User: What surface does this nanobody cover on its target, an acylphosphatase from Bacteroidota?
Target sequence: MNSLTRAGITVSGRVQGVGFRMWVKHQARSLDLSGFVRNCPDGSVYVEAEGGKEHVMQLISLCSTGPERSQVVDISYSFMPPTGTPEFIIR
Starting nanobody: QVQLQESGGGLVQAGGSLRLSCAASGSTSGINLMGWYRQAPGKEREFVAGIFRKGTTQYADSVKGRFTISRDNDTVYLQMNSLKPEDTAVYYCAAYVVIYRGNPYVETYWGQGTQVTVSS

Predicted structure:
Amino acid sequence: MNSLTRAGITVSGRVQGVGFRMWVKHQARSLDLSGFVRNCPDGSVYVEAEGGKEHVMQLISLCSTGPERSQVVDISYSFMPPTGTPEFIIR
Amino acid sequence: QVQLQESGGGLVQAGGSLRLSCAASGSTSGINLMGWYRQAPGKEREFVAGIFRKGTTQYADSVKGRFTISRDNDTVYLQMNSLKPEDTAVYYCAAYVVIYRGNPYVETYWGQGTQVTVSS
Repeated sequence: MNSLTRAGITVSGRVQGVGFRMWVKHQARSLDLSGFVRNCPDGSVYVEAEGGKEHVMQLISLCSTGPERSQVVDISYSFMPPTGTPEFIIR
Repeated sequence: QVQLQESGGGLVQAGGSLRLSCAASGSTSGINLMGWYRQAPGKEREFVAGIFRKGTTQYADSVKGRFTISRDNDTVYLQMNSLKPEDTAVYYCAAYVVIYRGNPYVETYWGQGTQVTVSS
């Protein structure tokens, strides 16, 4: 088994109220990633994703684009220790 | 399709510097994220540094303060300073392309790798 990778991802711009969280959940599950996505009080969207390193990096690349109705202005990410989370959820 | 060509590897003494280059060619307009990974013998390939098209960078903790990733259009560079024997590895360039065809997906492209050897 390959080791797990976990990343925290923050996206800003026109990213709330545009279906971003549902879209991320769909992408993450299709990449066999666990974790969560939530809206932040400052208008950004925060994602934690855990799974294979390549799939985590692919989700990061997808988040930099976002769904069609969104406009991503900025994105950042950082790696963190995995937790063994079994599912991907919206919070 | 994207092709990646690394260059700049070699043998250097500890404390020395090297600059790696990765030139992307082909259908490069869709590349949002490029980066460097490395693989030492017997170890898993590990993330070194990444850069978004917009310029935001990330680094592995083991290289922060010593390595700098930069980008000029479709060429990505890794300036490696204060090199240590632990930095010895094959360094790979990666590019991530979002393909939008109903449901989006990502294609990951890899270079062939360039050897960096840091002698004590």

Advisor: It covers the target's helical face around M57, S61, L62 and T65, and the neighboring strand from V72 to Y77. Numbering runs sequentially along each chain, with no antibody scheme. All structures and binding outcomes here are computed, and none has been measured. Every substitution is in the binder, and each design is built on and compared with the reference, the best design so far.

User: How would you tag K54I in CDR2: better, worse or tie?

Advisor: Worse, by prediction. Lysine hydrogen-bonds to the backbone of target V72 and V73. Isoleucine rests against target D74 instead, and its hydrocarbon side chain cannot replace those bonds.

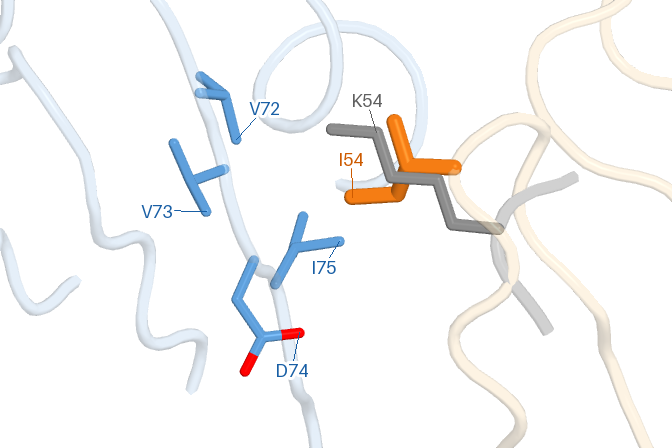
K54I near target V72 to I75, with the old side chain gray, the new one orange and target residues blue. Only one of the repeated predictions is pictured each time, with dashes for its possible hydrogen bonds; the text follows the consensus of the predictions, so the two can differ.

User: Does N32Y in CDR1 enhance binding?

Advisor: No, it sharply reduces predicted binding. Asparagine hydrogen-bonds to target T65, while the tyrosine design has no reliable pose. The ring may be too bulky this close to the helix.

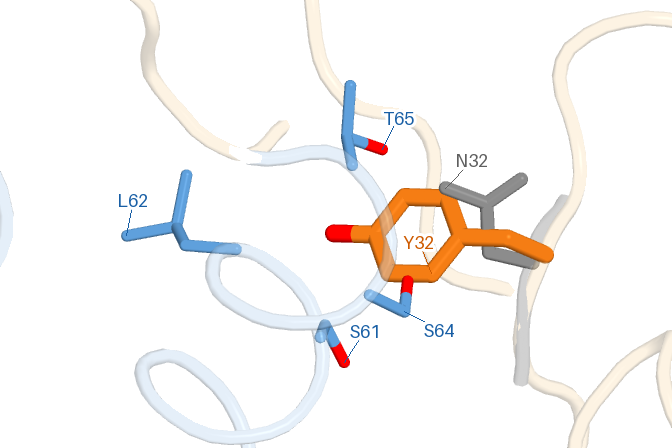
N32Y beside target S61, L62, S64 and T65.

User: Do R53K, K54I and T56S in CDR2, with N103G in CDR3, give better affinity than the reference?

Advisor: Yes, better predicted affinity, and this design becomes the reference. T56 only grazes target D74 and I75, whereas S56 hydrogen-bonds to D74 and the I75 backbone and packs against I75. Binder I54 again trades backbone bonds for packing, position 53 stays free, and G103 drops a faint contact with target H26. Elsewhere, binder V106 gains a backbone bond to target Q58, and binder E44 loses its bond to target S3. Serine plausibly helps, but the four substitutions arrive together.

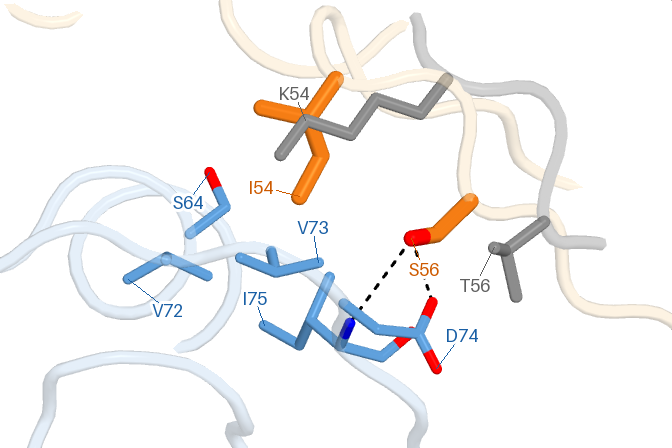
K54I and T56S near target S64 and V72 to I75.

User: What tag goes on N32W, F52L, V98P and V106T together?

Advisor: Much worse in the prediction, with no dependable pose. The reference has F52 against target I60, S64, I75 and Y77, and both CDR3 valines against target L62. Shrinking that ring, altering the valines or crowding position 32 could each be responsible.

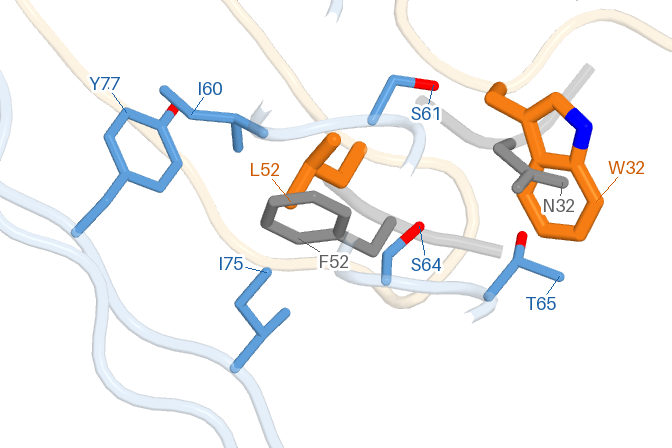
F52L and N32W among target I60, S64, T65, I75 and Y77.

User: Is binding enhanced by Y96H in CDR3?

Advisor: No, modelled binding falls steeply. Tyrosine packs against target M57, while histidine just brushes M57 and S61. The smaller, more polar ring probably covers the methionine poorly.

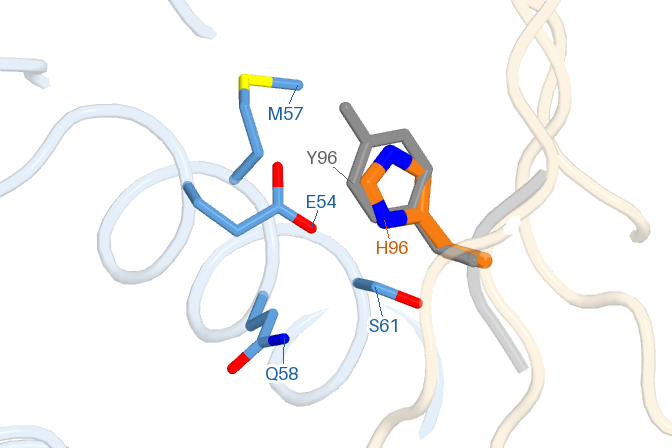
Y96H beside target E54, M57, Q58 and S61.

User: Is affinity better with N32D, I54K, Q58E and G103P?

Advisor: No, computed affinity is far poorer, and the binder cannot be placed confidently. In the reference, binder Q58 lies against target Y77 and bonds to its backbone. Glutamate lacks that amide's hydrogen-bond donor, though the other three substitutions prevent assigning blame.

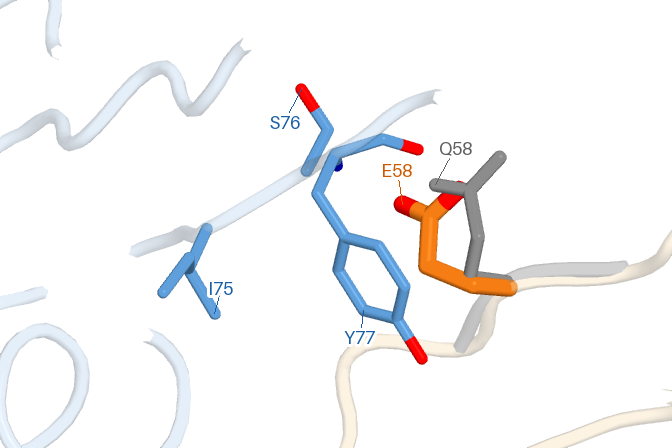
Q58E near target I75, S76 and Y77, overlaid on the earlier design's pose.

User: Better, worse or tie for R101D in CDR3?

Advisor: Better, as predicted, so D101 joins the reference. Neither arginine nor aspartate touches the target consistently, so the contacts do not explain the gain.

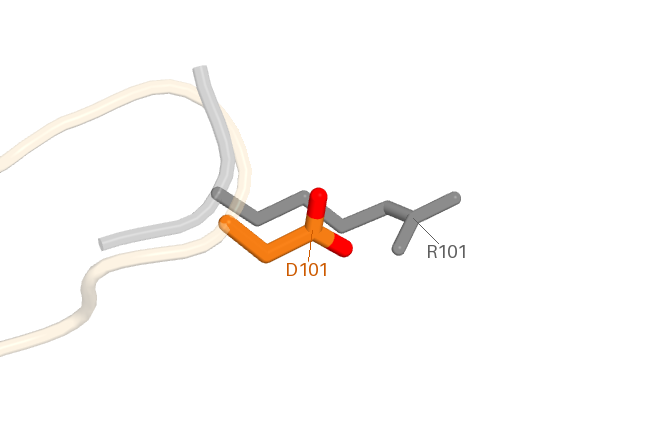
R101D, with no target residue near enough to draw.

User: Does T108R in CDR3 strengthen binding?

Advisor: No, it is expected to weaken binding greatly. Threonine hydrogen-bonds to target E54 and Q58 and packs against E54. Arginine might seem a natural partner for glutamate, but no credible pose emerges, perhaps because it is too long.

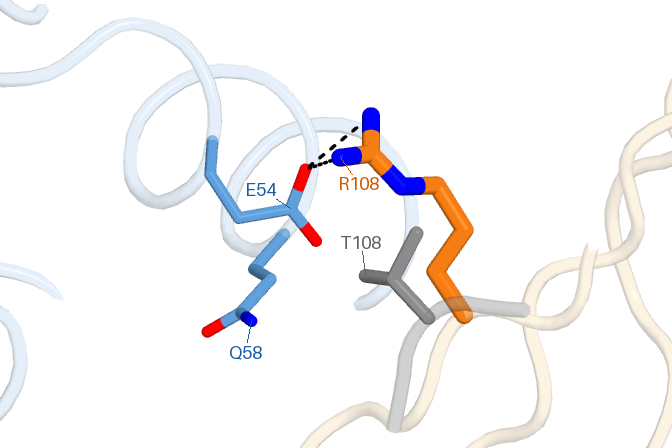
T108R beside target E54 and Q58.

User: Do I54L, Y96V, V98Y and T108S improve on the reference's affinity?

Advisor: No, predicted affinity is much poorer, and the pose is uncertain. All four replace contacting residues: I54 on target V72 and D74, Y96 on M57 and S61, V98 on L62, and T108 on E54 and Q58. Losing the ring at 96 may matter, but this design cannot isolate it.

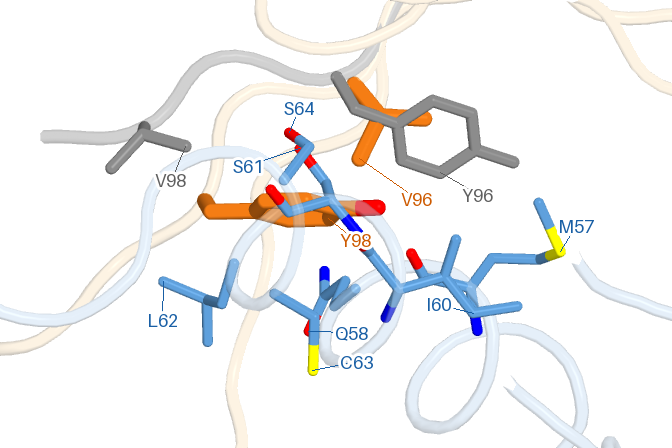
V98Y and Y96V along target M57 to S64, overlaid on the earlier design's pose.

User: Which tag fits V98N in CDR3?

Advisor: A predicted tie, so the reference keeps valine. Asparagine preserves the packing on target L62 and adds hydrogen bonds to target S61, including its backbone, and T65. Those bonds may only repay the cost of stripping water from the amide.

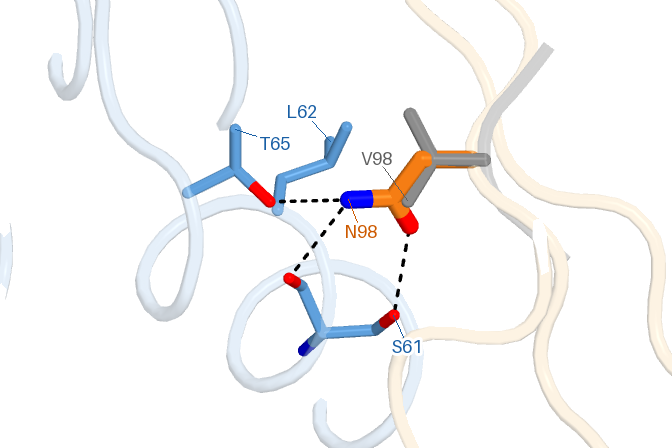
V98N beside target S61, L62 and T65.

User: Does S56V enhance binding?

Advisor: No, computed binding is far weaker. Valine has no hydroxyl to bond with target D74 and I75, and only skims them. Binder V106 also loses its backbone bond to target Q58, although binder Y96 now packs there. Since threonine also sits loosely at 56, the strand seems to suit a small, unbranched polar side chain.

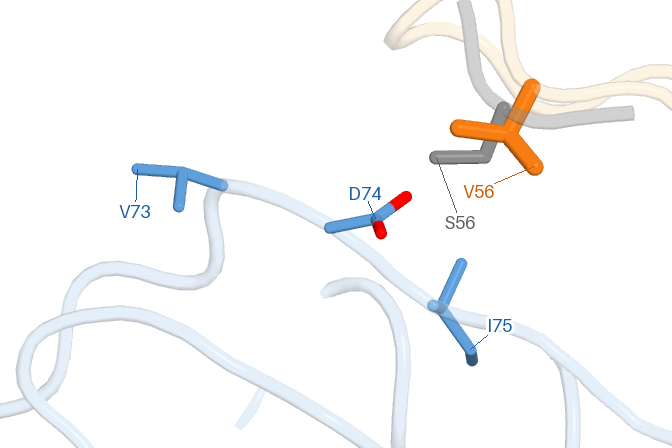
S56V beside target V73, D74 and I75.

User: Does L33I in CDR1 give better affinity?

Advisor: No, much poorer modelled affinity. Leucine packs against target S61, and isoleucine reaches I60 too. Binder N32 gains a bond to the S61 backbone, while binder T108 loses its bond to target Q58. These shifts do not clearly explain so large a drop.

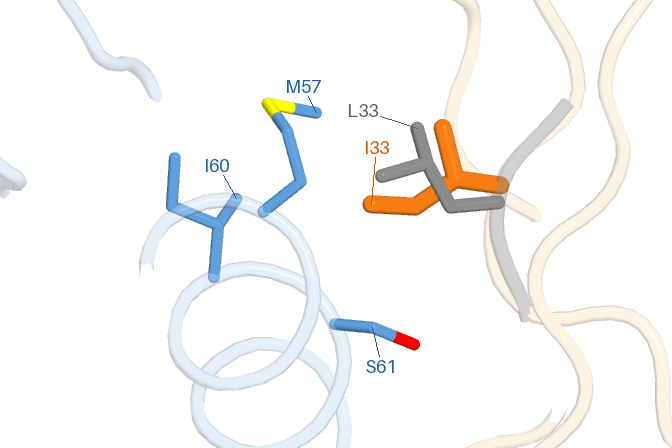
L33I beside target M57, I60 and S61.

User: How would you tag F52H, Q58Y, V98N and T108H combined?

Advisor: Far worse by prediction, without a trustworthy pose. V98N alone is tolerated, so suspicion falls on the others: a polar ring replacing F52 against target I60 and I75, and bulkier residues facing target Y77 and E54.

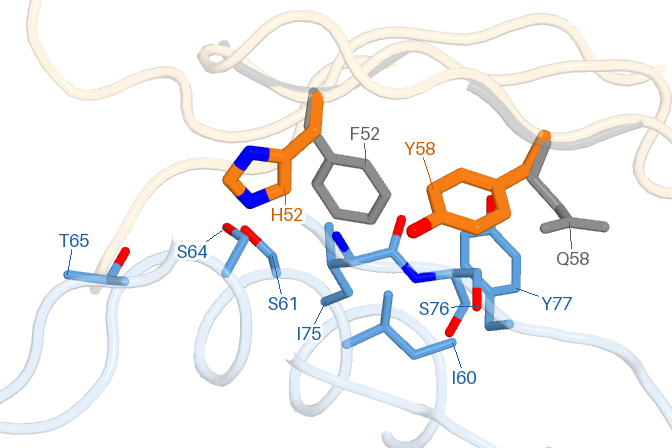
Q58Y and F52H near target I60, S64, I75 and Y77, overlaid on the earlier design's pose.

User: Is binding enhanced by T108N?

Advisor: No, predicted binding drops markedly. Asparagine still hydrogen-bonds to target E54 and Q58, and binder Y96 adds a bond to E54, but threonine's packing against E54 disappears. Together with the arginine result, this suggests that compact fit matters here.

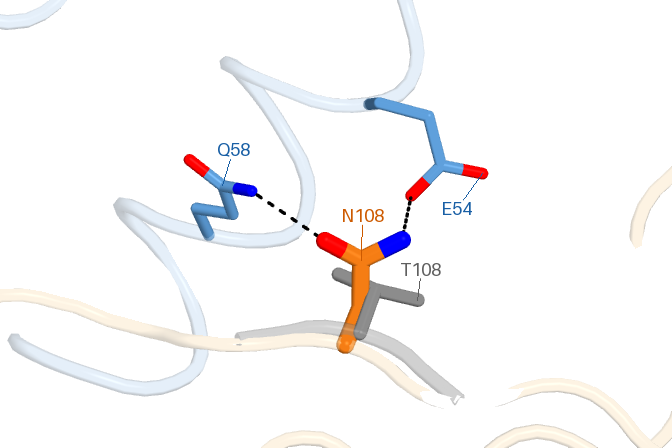
T108N beside target E54 and Q58.

User: Do N32T, Y96D, Y100G and V106F beat the reference's affinity?

Advisor: No, expected affinity is far poorer, and no convincing pose forms. The design puts a charge where Y96 covers target M57, and a large ring where V106 fits against target Q58 and L62. It also replaces both N32 and Y100 near target T65, so the cause stays unresolved.

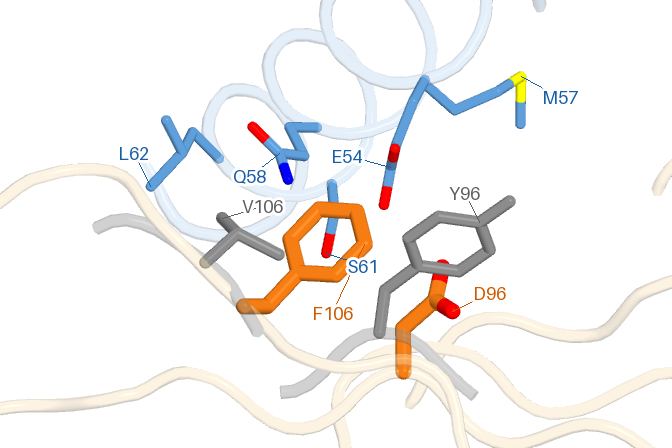
V106F and Y96D near target E54, M57, Q58, S61 and L62.

User: Better, worse or tie for N32D alone?

Advisor: Much worse, as computed. The hydrogen bond moves from target T65 to S64, and binder Q58 loses its bond to the target Y77 backbone. Aspartate is about asparagine's size, so a partly buried charge may be the problem.

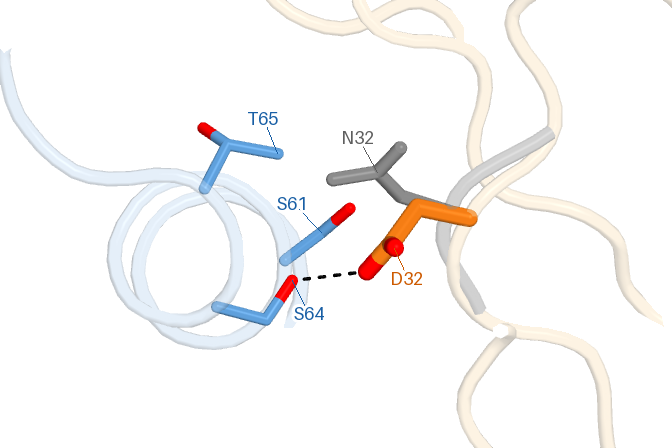
N32D beside target S61, S64 and T65.

User: Does N32A enhance binding?

Advisor: Yes, it enhances predicted binding and becomes the reference. Alanine gives up the bond to target T65 and lightly touches S61, S64 and T65, while binder L33 stops packing against S61. That bond is evidently dispensable, and a small neutral residue may let the loops settle more comfortably.

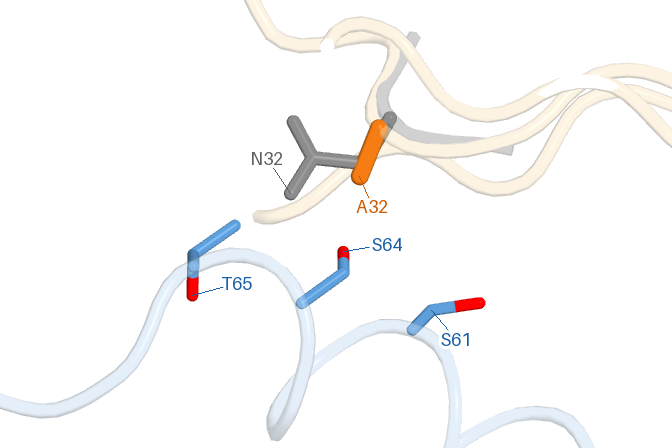
N32A beside target S61, S64 and T65.

User: Which design is best overall?

Advisor: The one carrying N32A, R53K, K54I, T56S, R101D and N103G. It has a confidently modelled interface and is predicted to bind far better than the starting nanobody.
Final sequence: QVQLQESGGGLVQAGGSLRLSCAASGSTSGIALMGWYRQAPGKEREFVAGIFKIGSTQYADSVKGRFTISRDNDTVYLQMNSLKPEDTAVYYCAAYVVIYDGGPYVETYWGQGTQVTVSS

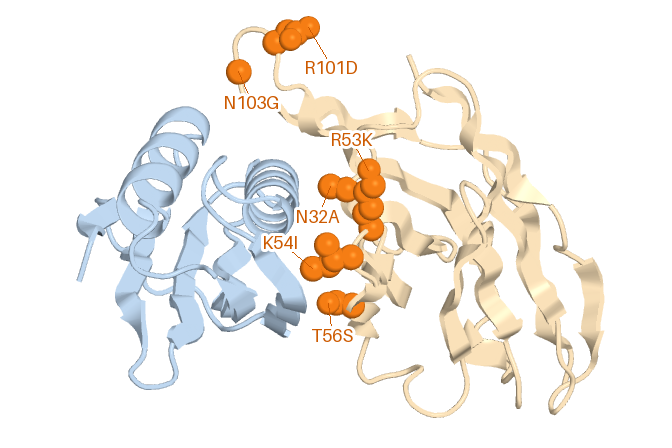
The final complex, with the target pale blue, the binder pale orange and side chains that differ from the start as orange spheres.

User: What does this target want from a binder?

Advisor: The predictions favor nonpolar packing bordered by compact hydrogen-bonding residues. Along the strand, binder F52 bridges target I60, S64, I75 and Y77, while binder F47 and Q58 lie against Y77, with Q58 bonding to its backbone. Binder S56 supplies a small hydroxyl for target D74 and I75. Binder I54 rests on target V72 and D74, though it is unfavorable when introduced alone.

On the helical face, the predictions favor tyrosine at binder 96 over target M57, and threonine at 108 against target E54. Binder V98, P104 and V106 gather around target L62, with asparagine tolerated at 98, and binder Y100 bonds to target T65. They also favor alanine at 32, leucine at 33 and, away from the interface, aspartate at 101.

They disfavor bulk or negative charge at 32, isoleucine at 33, valine at 56, histidine at 96, and arginine or asparagine at 108. Extra hydrogen bonds alone do not ensure better predicted binding.